The target is a HigA family addiction module antitoxin from Xanthocytophaga.

Target sequence: MEKEHPMHPGILLKKQLQSANIKAKFVAEKIHVSNSQFGDILNGKRRITPKIALLLEKEFGYRAKEWVRLQADYELELERIEMVNGVNESTL

Starting nanobody, numbered sequentially along the chain: EVQLQASGGGLVQAGGSLRLSCAASRSLSDFFSMGWYRQAPGKQRELVASILGGGSTDYPDSVKGRFAISRDNAENTVYLQMNSLKPEDTAVYYCNTVLYSGDAFWGQGTQVTVSS

Predicted complex (target, then binder):
């Protein structure tokens, strides 16, 4: 059974914004990132860096270290999956 | 689990003011956002004010400059000050919150009726 990708913390942020009826464009402007860059974050294509985490903390009150921890957890789990897949591929 | 109790609705003359209150069963610091919505008969529910965990507020053009959302963290309460009320503001008003998990919770509605 193929393993699914771990959930990028940007997907959680997307859920929060959708539930709160907050436009992504509004947030992108507040944290001084382009709409394209913010869209990539919400779709799990771009990291929530420590700088972005601090800007999000200012706007939403969620502690920046929680964003950083979620990003690190995601990257660790992604690497574990890739190592398992690499081992499987090498055992032909 | 969040319980929200909205109050302060009633009948008011056009041009008048009302303040709605939304008391939360837990600390406002747990909330990603809090908001007020309204629904008039035959219309879809619409957002009329939001306040983010960091304190930023937002409003649609239809109420901007007339409505103000605020909060009192010590009382776990969110307010909607409605000024310069118009008959078009007649609706059932609901408060809601979104937790940092992304889960949303809603209070019961409070009726606001603005007579001409």
């Amino acid at each position: 059974m193929e393993k699914e990708h771990p959930m990028h913390p940007g997907i959680l942020l997307k859920k929060q914004l959708q539930s709160a009826n907050i436009k992504a464009k509004f947030v992108a402007e507040k944290i001084h990132v382009s709409n394209s860059q913010f869209g990539d974050i919400l779709n799990g294509k771009r990291r929530i860096t420590p700088k972005i985490a601090l800007l999000l903390e200012k706007e939403f009150g969620y502690r920046a270290k929680e964003w950083v921890r979620l990003q690190a957890d995601y990257e660790l789990e992604l690497e574990r999956i890739e190592m398992v897949n690499g081992v499987n591929e090498s055992t032909l | 689990e969040v319980q929200l109790q909205a109050s302060g609705g009633g009948l008011v003359q056009a041009g008048g003011s009302l303040r709605l209150s939304c008391a939360a069963s837990r600390s406002l610091s747990d909330f990603f956002s809090m908001g007020w919505y309204r629904q008039a008969p035959g219309k879809q529910r619409e957002l009329v004010a939001s306040i983010l965990g960091g304190g930023s507020t937002d409003y649609p053009d239809s109420v901007k400059g007339r409505f103000a959302i605020s909060r009192d963290n010590a009382e776990n309460t969110v307010y909607l000050q409605m000024n310069s009320l118009k008959p078009e503001d007649t609706a059932v008003y609901y408060c809601n919150t979104v937790l940092y998990s992304g889960d949303a919770f809603w209070g019961q509605g409070t009726q606001v009726t603005v007579s001409s």

Every structure and binding outcome here is computed, and none has been measured.

## Mutant 1

The binder takes F32->Y, L52->F and S101->Q. Its F32, in CDR1, lies against target Q16, L17, A20, I22 and F60; L52 meets target I22 and F60, while S101 grazes target L12 and K15. Against the starting design, our first parent, predicted binding is far worse. No reliable pose emerges, perhaps because the larger side chains crowd the hydrophobic patch.

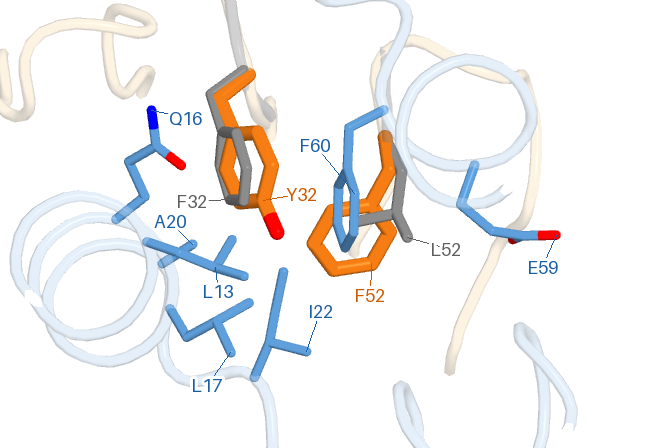
F32->Y and L52->F overlaid on the parent's pose near target I22 and F60, with old side chains gray, new ones orange and target residues blue. Each close-up shows one of several predicted models, with close polar atoms joined by dashes; the text goes by what most predictions agree on, which may be fewer bonds.

## Mutant 2

Next come G55->N, D58->M and Y100->N. G55 brushes target E59, D58 rests on target F26, and Y100 lies against target Y62 while hydrogen-bonding to target Q16 and F60. The prediction is a setback. M58 adds target I22, but N100 loses the F60 bond and N55 has no stable partner. Losing the aromatic ring may be the cost.

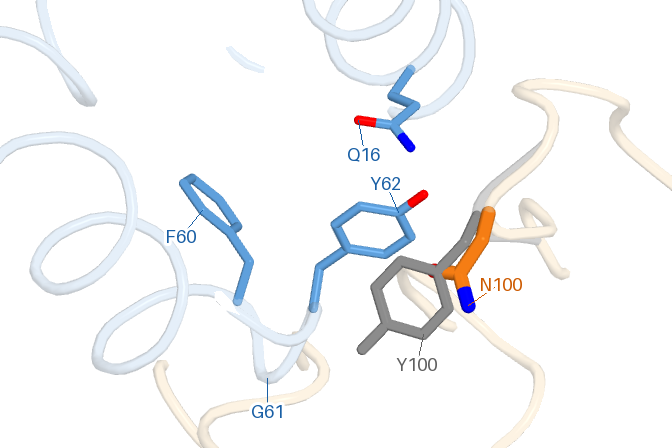
Y100->N beside target Q16, F60 and Y62.

## Mutant 3

F32->V shrinks the side chain on the hydrophobic patch, and D103->G removes a salt bridge to target K15. Together they leave the binder far weaker in prediction. It finds no dependable placement, plausibly because valine cannot fill the ring's space, though the lost charge may contribute.

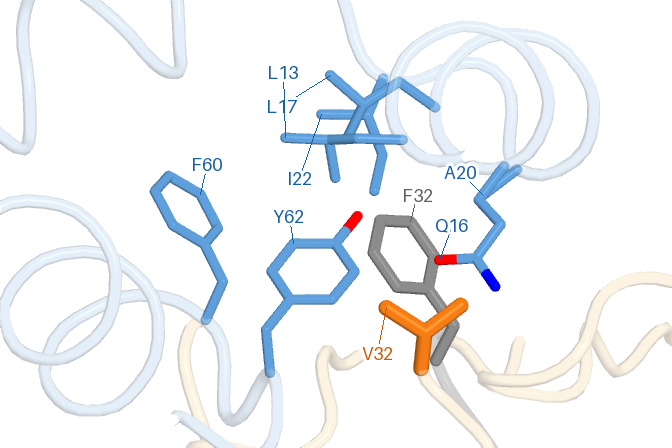
F32->V among target L17, A20, I22 and F60.

## Mutant 4

G55->K replaces the glycine near target E59, and Y100->F removes the hydroxyl bonded to the target's F60 backbone. Compared with the parent, modelled binding is better, and this becomes the new parent. K55 bonds to the target's K58 backbone and leans on its F60. F100 retains target Q16 and Y62, and the binder's F32 and G53 backbones now bond to that Y62. The hydroxyl looks dispensable, although either substitution could supply the gain.

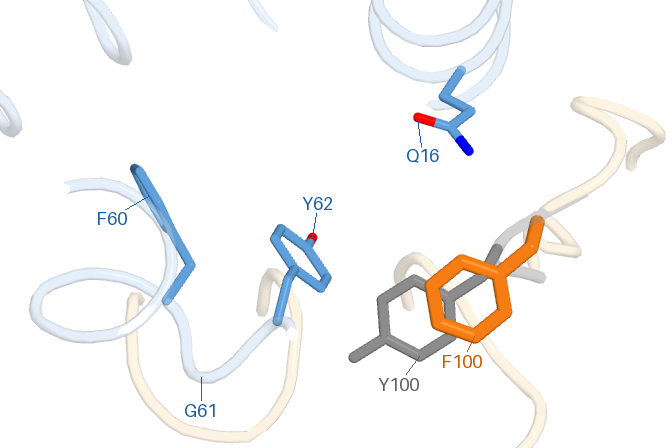
Y100->F beside target Q16, F60 and Y62.

## Mutant 5

V98->A and F100->V trim CDR3, where V98 covers target S19 and A20 and the F100 ring meets target Y62. The computed result is a large setback. No convincing complex forms, suggesting that this loop needs its nonpolar bulk.

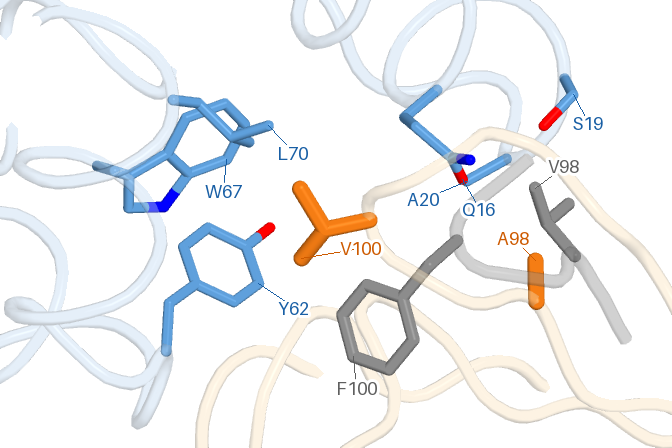
F100->V and V98->A near target S19, A20 and Y62.

## Mutant 6

Here we have G53->I, G102->K and D103->T. The glycine backbones bond to target Y62 and S19 respectively, while D103 only skims target K15 in this parent. The substitutions make expected binding much weaker. The pose is unresolved; bulky replacements for the glycines may obstruct close backbone approach.

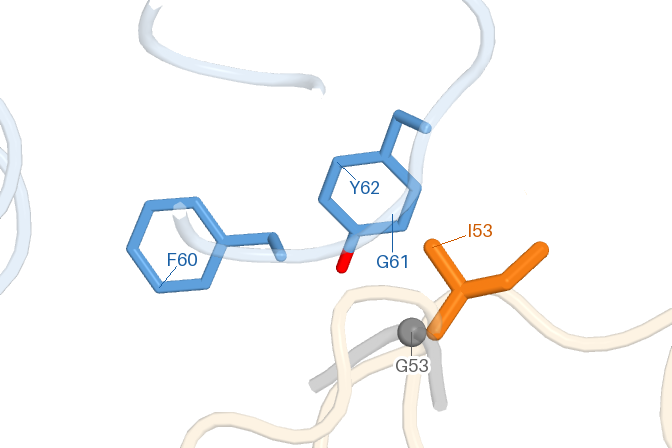
G53->I overlaid on the parent's pose near target F60, G61 and Y62.

## Mutant 7

S33->N alters a light contact with target A20, while G53->W and F100->Y alter residues touching target Y62. Relative to the parent, the prediction is far worse. N33 settles on target A20 and W53 on target G61, but the binder's backbone bonds to target F60 and Y62 disappear. Y100 keeps the phenylalanine's contacts, so I suspect the tryptophan displaces CDR2.

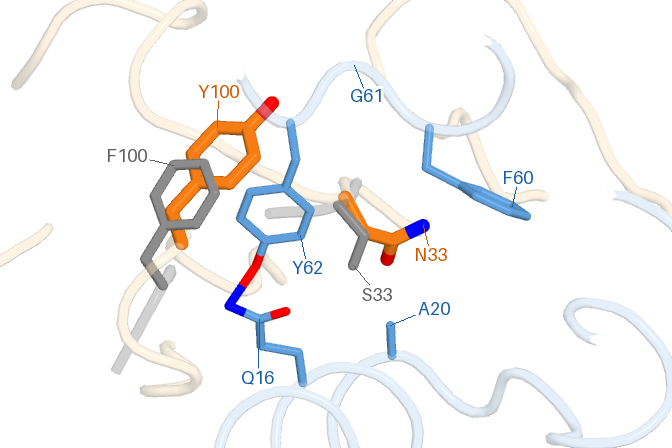
F100->Y and S33->N near target Q16, A20 and Y62.

## Mutant 8

This mutant combines F32->W, K55->N and N96->D. F32 currently touches target L13, Q16, L17 and Y62, K55 holds target K58 and F60, and N96 grazes target S19. In sum, it is a large predicted setback. W32 gains a hydrogen bond to target Q16, but N55 disengages and binder G53 loses its bond to target Y62. Those losses may outweigh anything the larger ring offers.

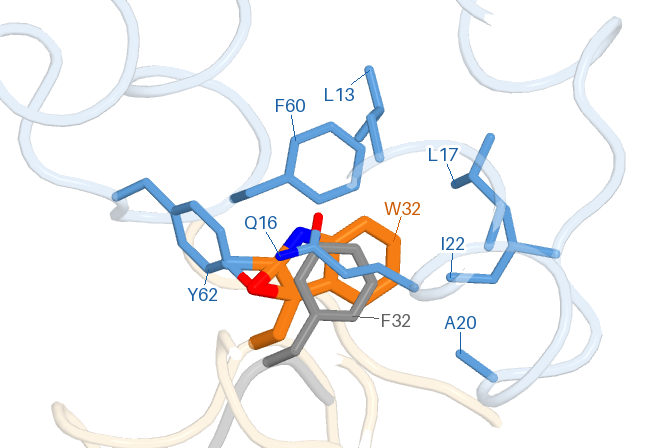
F32->W among target Q16, L17, I22 and Y62.

## Mutant 9

L52->S, G53->N and D58->Q all fall in CDR2. L52 sits against target I22 and F60, G53 bonds to target Y62, and D58 touches target F26. They strengthen predicted binding and are carried forward. S52 bonds to both side chain and backbone of target E59, N53 lies on target F60 and G61, and Q58 keeps target F26. Binder G54 gains a backbone bond to target E59, so this polar network probably compensates for the bonds lost at target Y62.

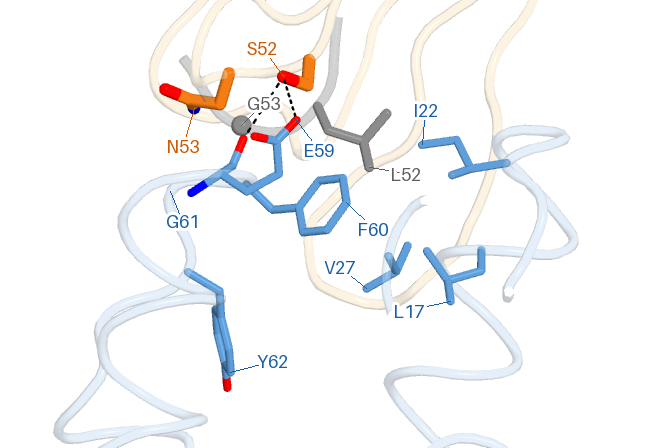
L52->S and G53->N near target E59, F60 and G61.

## Mutant 10

S56->D replaces a hydrogen-bond partner of target E59, and D103->H replaces the salt-bridge partner of target K15. Mutant and parent compute as about equivalent, so the parent stays. D56 touches target F26 and forms a salt bridge with target K30, but sits near the negative E59, while H103 loses steady contact. Gains and losses may cancel.

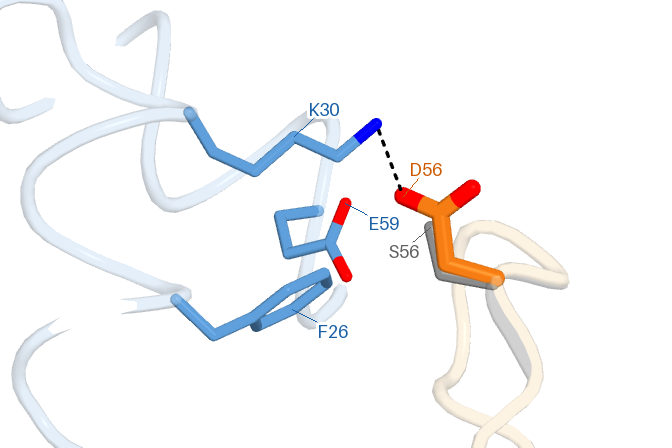
S56->D beside target F26, K30 and E59.

## Mutant 11

G54->T and G102->A add side chains where the binder's backbone bonds to target E59 and S19 respectively. The modelled outcome is a step backward. A102 keeps its bond and adds packing on target K15 and Q16. T54 touches target K58 and E59, but the backbone-to-backbone bond goes, and binder S52 and N53 lose contacts. Position 54 seems the likelier cause.

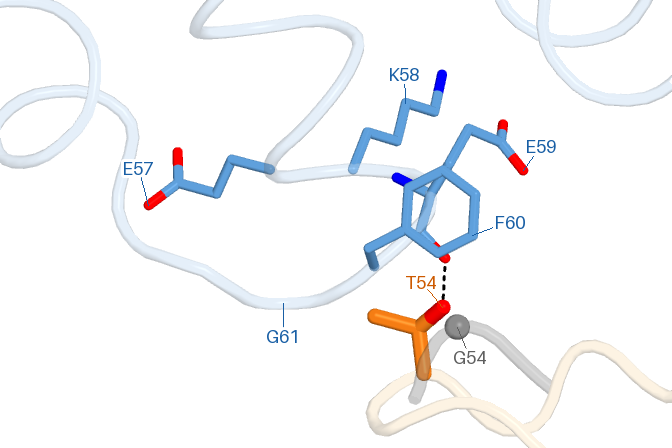
G54->T near target K58, E59 and F60.

## Mutant 12

F32->L and V98->Y change neighbors on a target helix: F32 covers target Q16, L17 and A20, plus nearby F60, and V98 covers target S19 and A20. The pair sharply reduces predicted affinity. L32 shifts to target I22 and Y62, Y98 gains no partners, and binder S52 and G54 lose bonds to target E59. Altered packing here apparently disturbs CDR2 too.

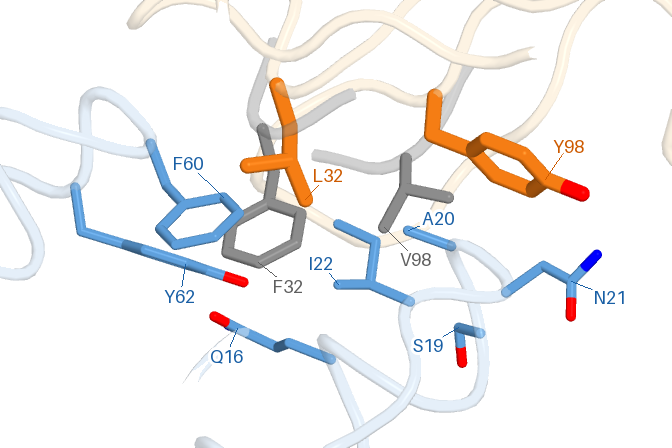
F32->L and V98->Y near target S19, A20 and I22.

## Mutant 13

The substitutions are N53->A, S56->T and V98->I. N53 rests on target F60 and G61, S56 bonds to target E59, and V98 meets target S19 and A20. Beside the parent, computed binding is far worse. A53 hardly reaches the target, T56 bonds to the target's E59 backbone, and I98 keeps the valine's partners. Binder S52 also loses a bond to E59, suggesting a loosened CDR2 network.

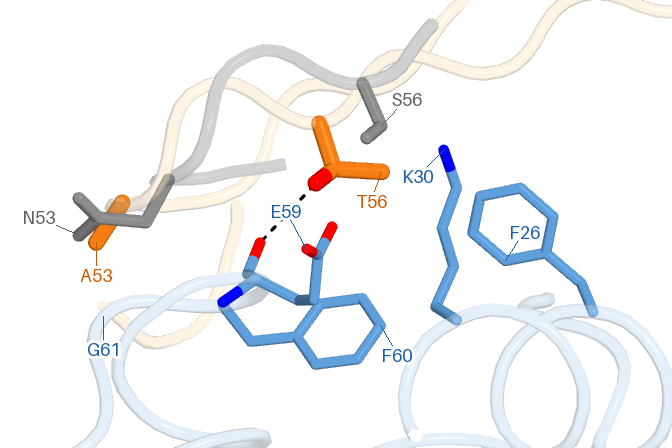
S56->T and N53->A near target F26, E59 and F60.

## Mutant 14

S50->V changes a residue with no stable contact, and S52->D changes the serine bonded to target E59. The prediction is an improvement, and both enter the parent. V50 and binder Q58 reach target I22, binder L47 meets target N21, and binder N53 bonds to the target's F60 backbone. D52 sits beside the like-charged E59, so the added contacts may be outweighing some repulsion.

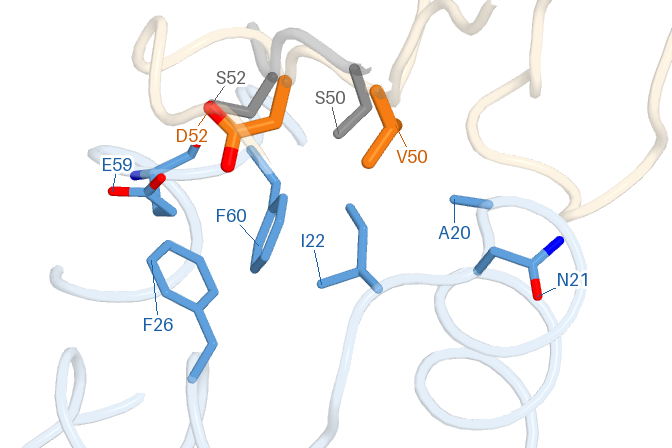
S52->D and S50->V near target I22, E59 and F60.

## Mutant 15

D52->S comes with L99->G and G102->A. D52 touches target E59 and F60, L99 brushes target Q16, and G102 bonds to target S19. Expected binding is essentially unchanged, and the parent is kept. S52 recovers its bonds to target E59 and A102 adds packing, but binder D103 loses its salt bridge to target K15, possibly an even trade.

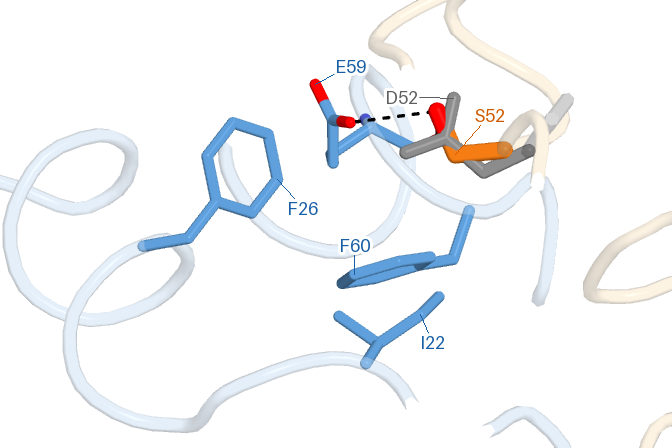
D52->S beside target E59 and F60.

## Mutant 16

F32->Y, V98->A and F100->N change the residues covering target Q16, L17, S19, A20 and F60 through Y62. Against the parent, predicted binding is far worse. With no trustworthy pose, contacts cannot explain it, though reduced hydrophobic packing is a reasonable guess.

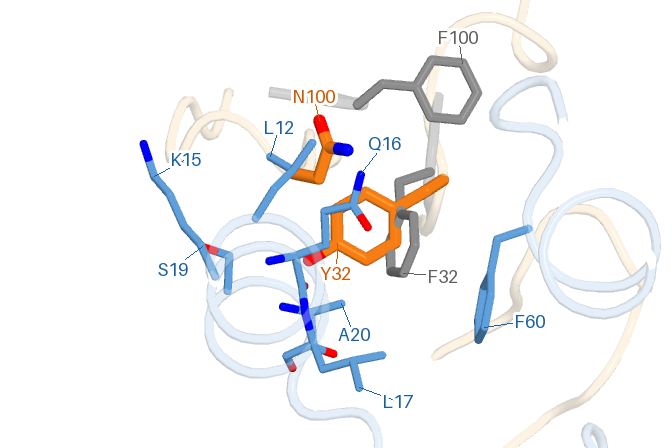
F32->Y and F100->N overlaid on the parent's pose near target Q16, L17 and F60.

## What the predictions favor

The best design is mutant 14, predicted to bind far better than the start, with a confidently modelled interface. It carries S50->V, L52->D, G53->N, G55->K, D58->Q and Y100->F.

Final sequence: EVQLQASGGGLVQAGGSLRLSCAASRSLSDFFSMGWYRQAPGKQRELVAVIDNGKSTQYPDSVKGRFAISRDNAENTVYLQMNSLKPEDTAVYYCNTVLFSGDAFWGQGTQVTVSS

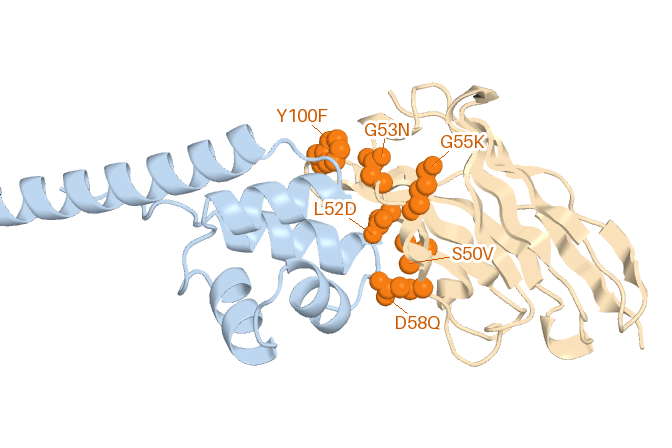
The final complex, with the target pale blue, the binder pale orange and side chains that differ from the start as orange spheres.

The predictions favor a nonpolar core of binder F32, V98 and F100 over the target's Q16 to A20 helix and F60 to Y62 segment, extended by V50 against target I22. Every mutant altering F32 or V98 fares far worse, and those without a ring at 100 also lose, though no substitution is tested alone.

Around target E59 and F60, they favor a compact, polar CDR2: serine or aspartate at 52, asparagine at 53, glycine at 54 and serine at 56, with Q58 against target F26. K55 arrives in an improved mutant but holds no clear final contact. At the edges, binder Y37 bonds to target N21, a small residue at 102 preserves the backbone bond to target S19, and D103 pairs with target K15, a bridge that appears tradable. The changes to avoid are resizing the core, putting bulky hydrophobic residues at 53, and disrupting the backbone pairing between binder G54 and target E59.